Q: What is the target, and where does the binder sit on it?

A: It is the sulfur carrier subunit of molybdopterin synthase from Chloroflexota. The binder, a nanobody, covers a site made of a strand, two helical stretches and the adjoining loops. All structures and binding changes here are computed predictions, not laboratory measurements.

Q: These are the starting sequences, numbered sequentially along each chain rather than by an antibody scheme.

Target: MLVKVKLFATLRKYLPGATLGTAVDFEVQEGSSLLDLFALLNIPAEEVKLTYVNGIYCDPETILNNADEVGIFPPVGGG

Nanobody: QVQLQESGGGVVGPGGSLRLACAFSGRTDSINAIAWFRQTPGEERDFVAAIYLNHGAKSYGDFVEGRFTITRDNAKNTVNLQMNFLKPEDTADYYCAALIPDSLGPGYVYWGQGTQVTVSS

The first mutant is K58R/P101I. In CDR2, K58 lies against target E27, their backbones hydrogen-bonded, while P101 in CDR3 has no lasting contact. What happens?

A: The pair is expected to enhance affinity and becomes the incumbent, the design to beat. R58 keeps the backbone bond and adds a salt bridge to E27, while I101 meets target K13 and Y14. Binder F37, A50 and G105 also gain contacts. Charge pairing and added nonpolar contact may both help.

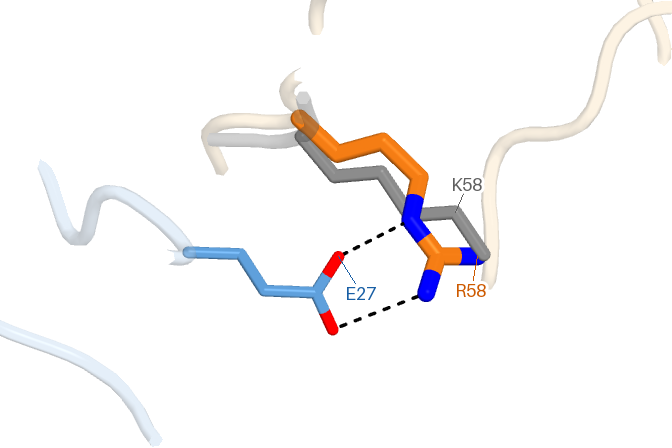
K58R beside target E27, with the old side chain gray, the new one orange and target residues blue. Here and below, any dashes link polar atoms that lie close in one sampled model; the discussion ignores those that don't recur across predictions.

Q: Binder Y52, in CDR2, hydrogen-bonds to the backbone of target Y14 and rests against L15, F26 and L41. What does Y52I do?

A: It is expected to reduce affinity sharply, and no reliable binding arrangement emerges. Isoleucine is hydrophobic, but probably cannot replace a ring that holds a hydroxyl out to the target backbone.

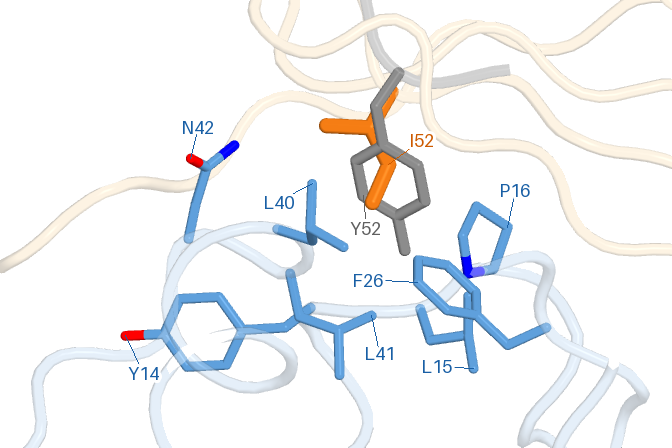
Y52I among target Y14, L15, F26 and L41.

Q: And I101Y/G105Q in CDR3? I101 touches target K13 and Y14, and the G105 backbone hydrogen-bonds to K13.

A: This mutant is expected to reduce affinity. Y101 touches only Y14, and Q105 has no stable partner. Losing glycine's flexibility may cost the loop its hydrogen bond, though the two substitutions are not separated.

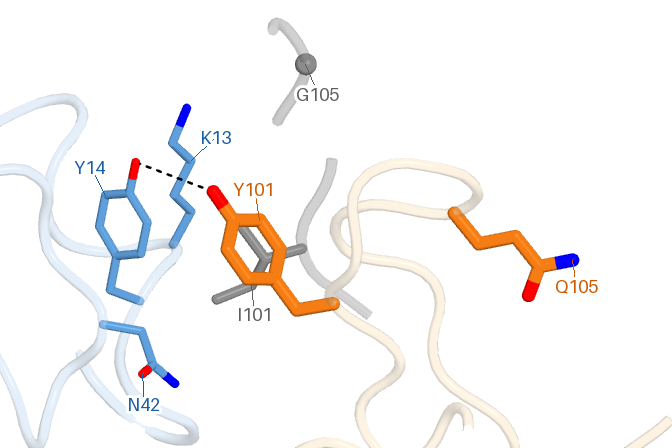
I101Y/G105Q near target K13, Y14 and N42.

Q: Y52L/S59K replaces the tyrosine bonded to target Y14 and a CDR2 serine touching target F26. How does it fare?

A: A large reduction in affinity is expected, with no dependable pose. Leucine cannot make tyrosine's hydrogen bond, and lysine brings a charge toward a nonpolar patch, so either could be responsible.

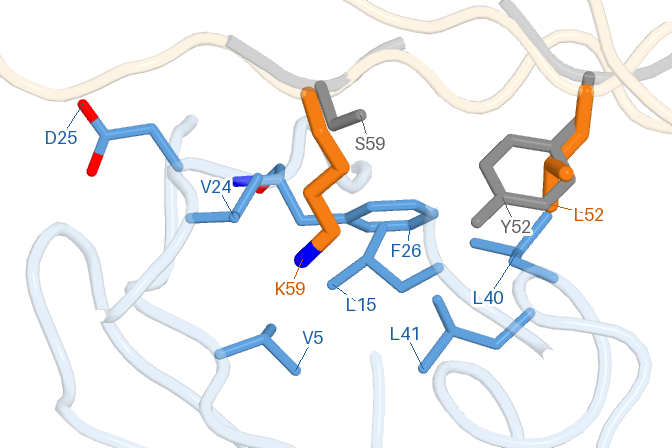
Y52L/S59K overlaid on the incumbent's pose, near target L15, V24, F26 and L41.

Q: What about S59Y alone, at that same serine beside target F26?

A: It is expected to enhance affinity and joins the incumbent. Y59 spreads across target L15, V24 and F26 and hydrogen-bonds to the backbone of P16. The ring likely covers a hydrophobic patch that serine leaves mostly open. Other contacts shift: binder F47 reaches target A18, and I101 now lies on P16, while binder A35 and F37 leave P16 and N32 loses its bond to target N42.

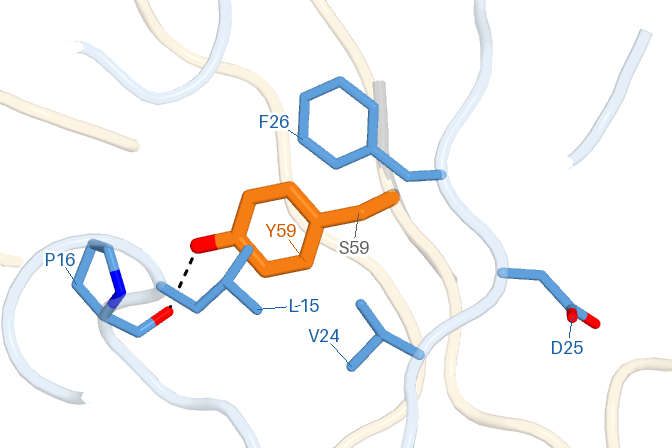
S59Y with target L15, P16, V24 and F26.

Q: Y59F/L99Q removes the hydroxyl bonded to target P16 and replaces a CDR3 leucine touching that same proline. What is the prediction?

A: The substitutions are expected to reduce affinity. F59 retains the contacts with target L15, V24 and F26 but lacks the hydrogen bond. Q99 still touches P16, while other CDR3 contacts rearrange. The missing hydroxyl, the more polar residue 99, or both may account for it.

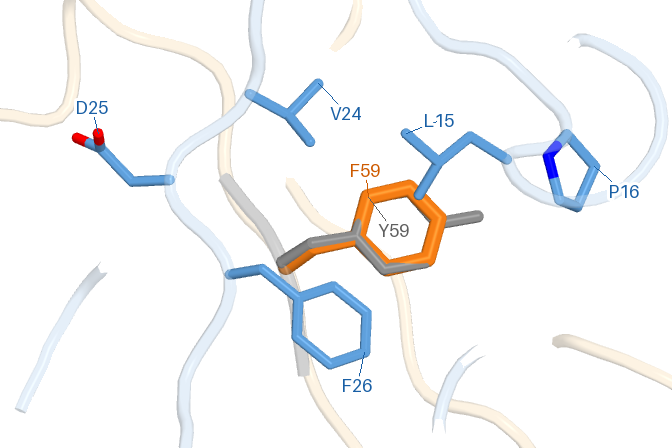
Y59F with target L15, P16, V24 and F26.

Q: Binder R58 forms a salt bridge with target E27, and I101 leans on target P16. What comes of R58H/I101K?

A: Affinity is expected to be greatly reduced. H58 still hydrogen-bonds to E27, but the salt bridge is gone, and K101 finds no consistent contact. Both losses plausibly contribute.

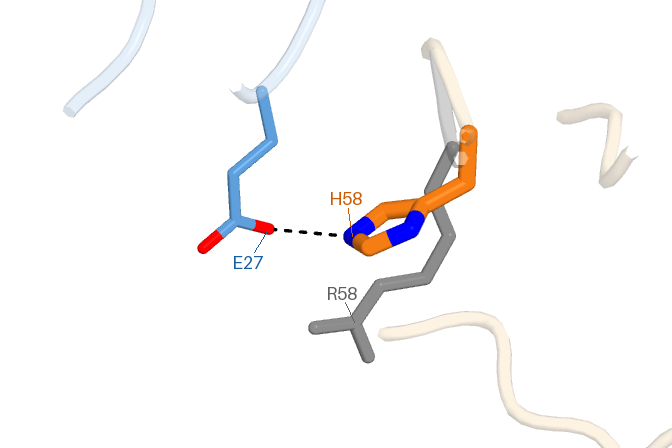
R58H beside target E27.

Q: Y52V/Y59F changes both tyrosines that touch target F26 and bond to the backbones of Y14 and P16. What follows?

A: This is expected to reduce affinity severely, leaving the nanobody's placement uncertain. Neither new side chain can form a hydrogen bond, and valine probably leaves a gap as well.

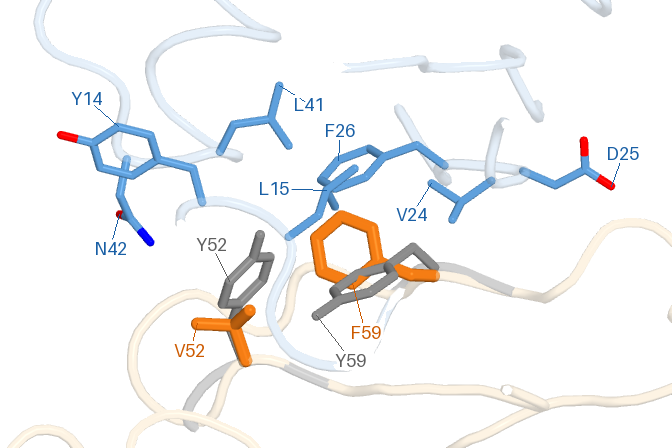
Y52V/Y59F overlaid on the incumbent's pose, near target Y14, L15, V24 and F26.

Q: How about R58Y/Y59M, where the arginine pairs with target E27 and the tyrosine covers L15, V24 and F26?

A: It is expected to reduce affinity steeply, and no trustworthy complex is predicted. The likely costs are the positive charge at 58 and the ring and hydroxyl at 59, in unknown proportions.

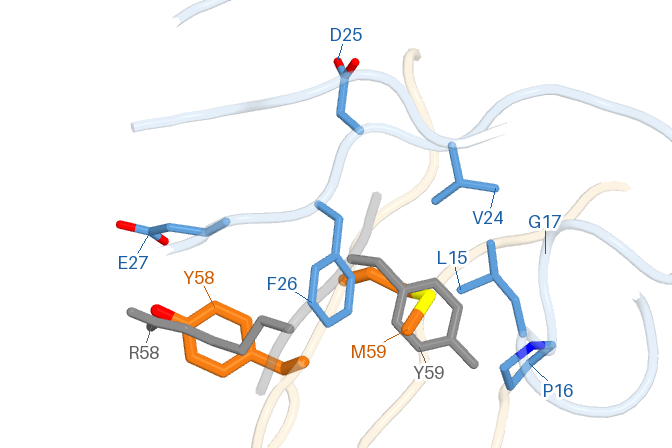
R58Y/Y59M near target L15, V24, F26 and E27.

Q: Y59N puts a small amide in place of the ring on that same target patch. What is its effect?

A: A large reduction in affinity is expected, without a reliable pose. Asparagine is probably too short to cover the patch and reach the P16 backbone. Size is not the whole explanation, since earlier designs dock with serine here.

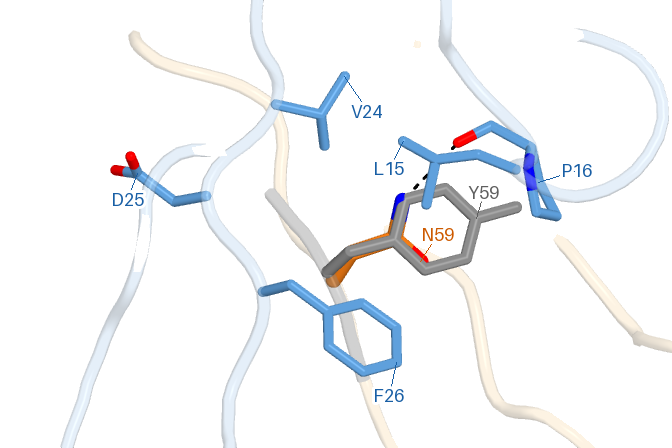
Y59N with target L15, P16, V24 and F26.

Q: I101V trims one carbon from the side chain touching target P16. Does that matter?

A: It is expected to reduce affinity greatly, and the binding arrangement becomes uncertain. The contacts do not explain so large an effect, especially as the starting design docks with proline here.

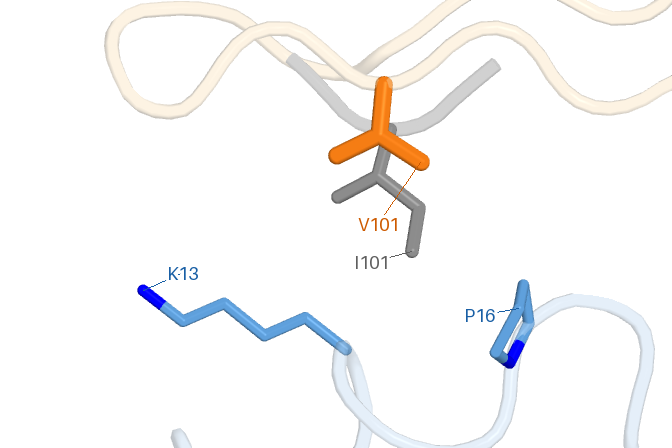
I101V overlaid on the incumbent's pose, near target K13 and P16.

Q: In Y52P/L99I, the old tyrosine contacts target Y14 and F26, and the old leucine touches P16. How does it compare?

A: This mutant is expected to reduce affinity drastically, with no convincing pose. Proline removes the ring and hydroxyl and may distort CDR2. Any separate effect of L99I is hidden.

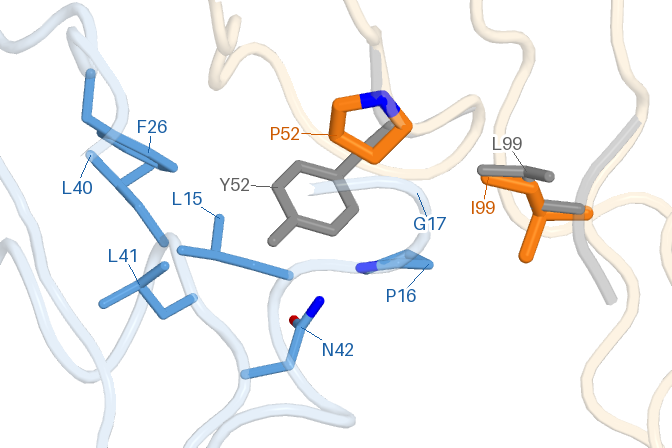
Y52P/L99I overlaid on the incumbent's pose, near target L15, P16, F26 and L41.

Q: Binder A57, in CDR2, sits against target F26 and L40, while Y59 covers L15, V24 and F26. What does A57I/Y59D give?

A: Affinity is expected to be much reduced, and the complex cannot be placed reliably. Isoleucine may crowd the space alanine fills, and burying aspartate against hydrophobic residues is usually costly.

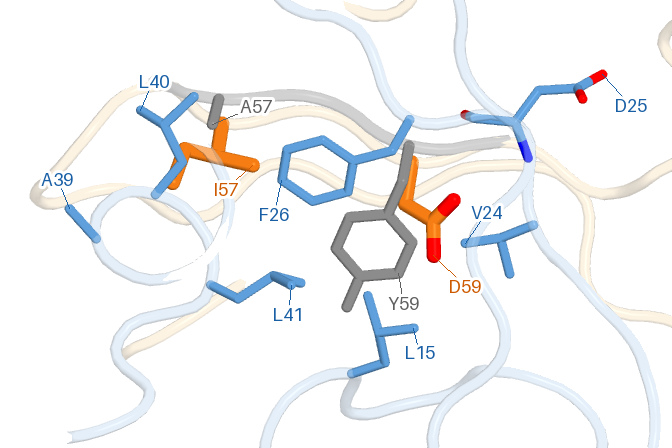
A57I/Y59D overlaid on the incumbent's pose, near target L15, V24, F26 and L40.

Q: What does Y52I do now that Y59 is present? Here Y52 bonds to target Y14 and touches F26.

A: Again it is expected to reduce affinity sharply, with no settled pose. The tyrosine at 59 apparently cannot compensate for losing the one at 52.

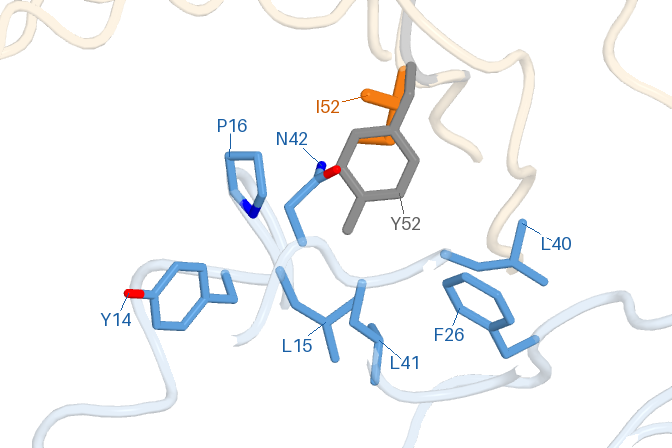
Y52I overlaid on the incumbent's pose, near target Y14, L15, F26 and L41.

Q: And Y52E, placing an acid at that position by target Y14 and F26?

A: It is expected to reduce affinity heavily, and its contacts cannot be assigned with confidence. Charged glutamate cannot donate a hydrogen bond as tyrosine can, and probably suits the nonpolar surroundings poorly.

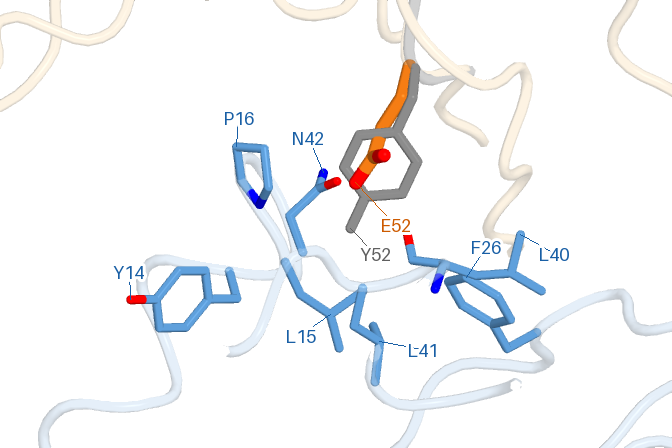
Y52E overlaid on the incumbent's pose, near target Y14, L15, F26 and L41.

Q: Y59R offers a long hydrogen-bond donor where tyrosine reaches across target L15, V24 and F26 to P16. What results?

A: A major reduction in affinity is expected, with no dependable arrangement. Arginine has the reach, but its charge and flexibility likely fit this patch badly.

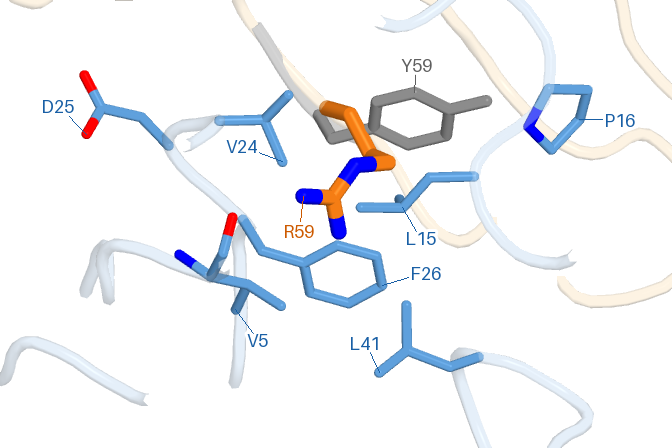
Y59R overlaid on the incumbent's pose, near target L15, P16, V24 and F26.

Q: R58Y/S103R removes the arginine paired with target E27 and adds one in CDR3, where S103 has no regular contact. What happens?

A: The pair is expected to reduce affinity greatly, leaving the pose unresolved. A charge elsewhere seemingly does not replace the salt bridge, although R103 could also do harm itself.

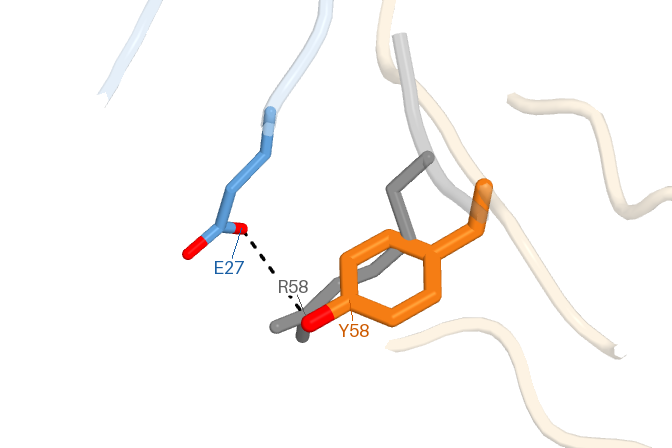
R58Y beside target E27.

Q: In CDR2, H55 rests on target L40 and hydrogen-bonds to its backbone, while binder I101 touches target P16. What about H55N/I101Y?

A: It is expected to enhance affinity, and both substitutions enter the incumbent. N55 keeps the bond to L40, and Y101 lies against target K13. Binder Y52 regains contact with target L41, and binder N54 bonds to target N42. The smaller asparagine may let CDR2 settle closer, while the new ring may suit lysine's long hydrocarbon stem. Neither earns sole credit, and I101Y also occurs in the less favorable mutant with G105Q.

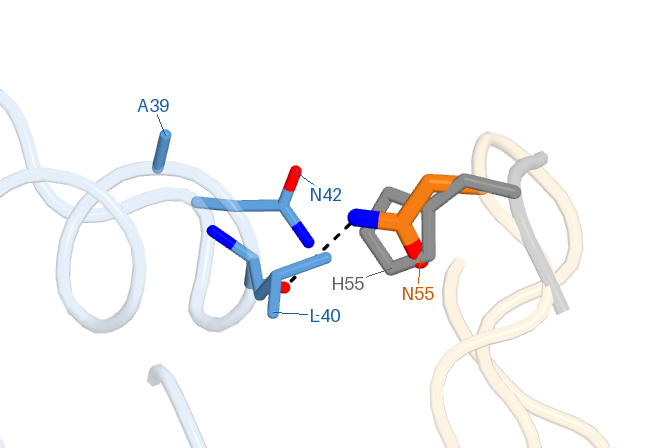
H55N near target A39, L40 and N42.

Q: Binder Y52 now touches target F26 and L41 and still bonds to Y14. How does Y52N fare?

A: It is expected to reduce affinity severely, with no reliable pose. Asparagine can form hydrogen bonds, but probably lacks the necessary reach and nonpolar surface.

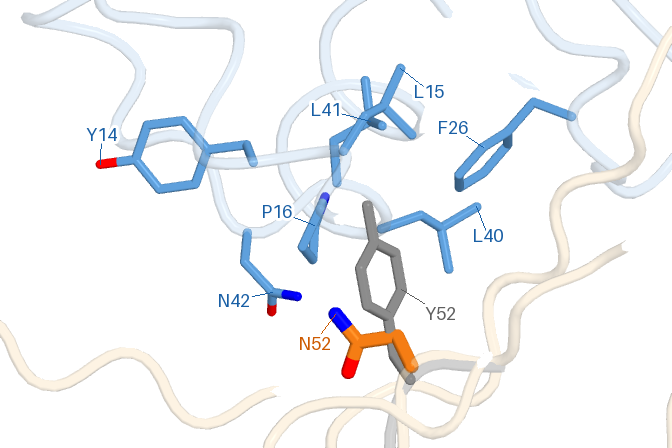
Y52N overlaid on the incumbent's pose, near target Y14, L15, F26 and L41.

Q: Which design is best overall?

A: The one carrying H55N/K58R/S59Y/P101Y. It is expected to enhance affinity greatly over the start, and its interface is predicted with confidence.

Its sequence: QVQLQESGGGVVGPGGSLRLACAFSGRTDSINAIAWFRQTPGEERDFVAAIYLNNGARYYGDFVEGRFTITRDNAKNTVNLQMNFLKPEDTADYYCAALIYDSLGPGYVYWGQGTQVTVSS

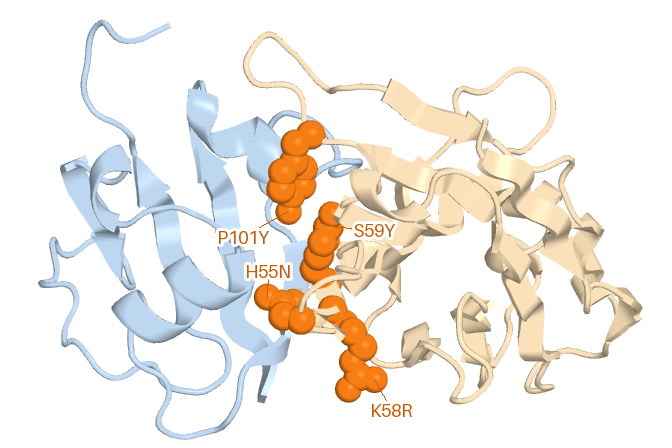
The whole final complex, with the target pale blue, the binder pale orange and side chains that differ from the start as orange spheres.

Q: What does this target want from a binder?

A: The predictions favor an interface built around CDR2, with tyrosines at 52 and 59. Each lays a ring against target F26 and neighboring hydrophobic residues while hydrogen-bonding to the target backbone. Binder R58 and Y60 pair with the backbone of target E27 and D25, and the arginine adds a salt bridge.

Around that core, the favored design has a small A57, asparagines at 54 and 55 bonding to target N42 and L40, and nonpolar F37, F47 and L99 along the target loop from P16 to A18. Position 101 appears to suit isoleucine or tyrosine, depending on its surroundings. The preferences at 55, 57, 58 and 99 are less certain because they rest on paired substitutions.

The predictions argue against replacing either key tyrosine, whether with aliphatic, small polar or charged residues. They also disfavor valine at 101 and, more tentatively, giving up the positive charge facing target E27.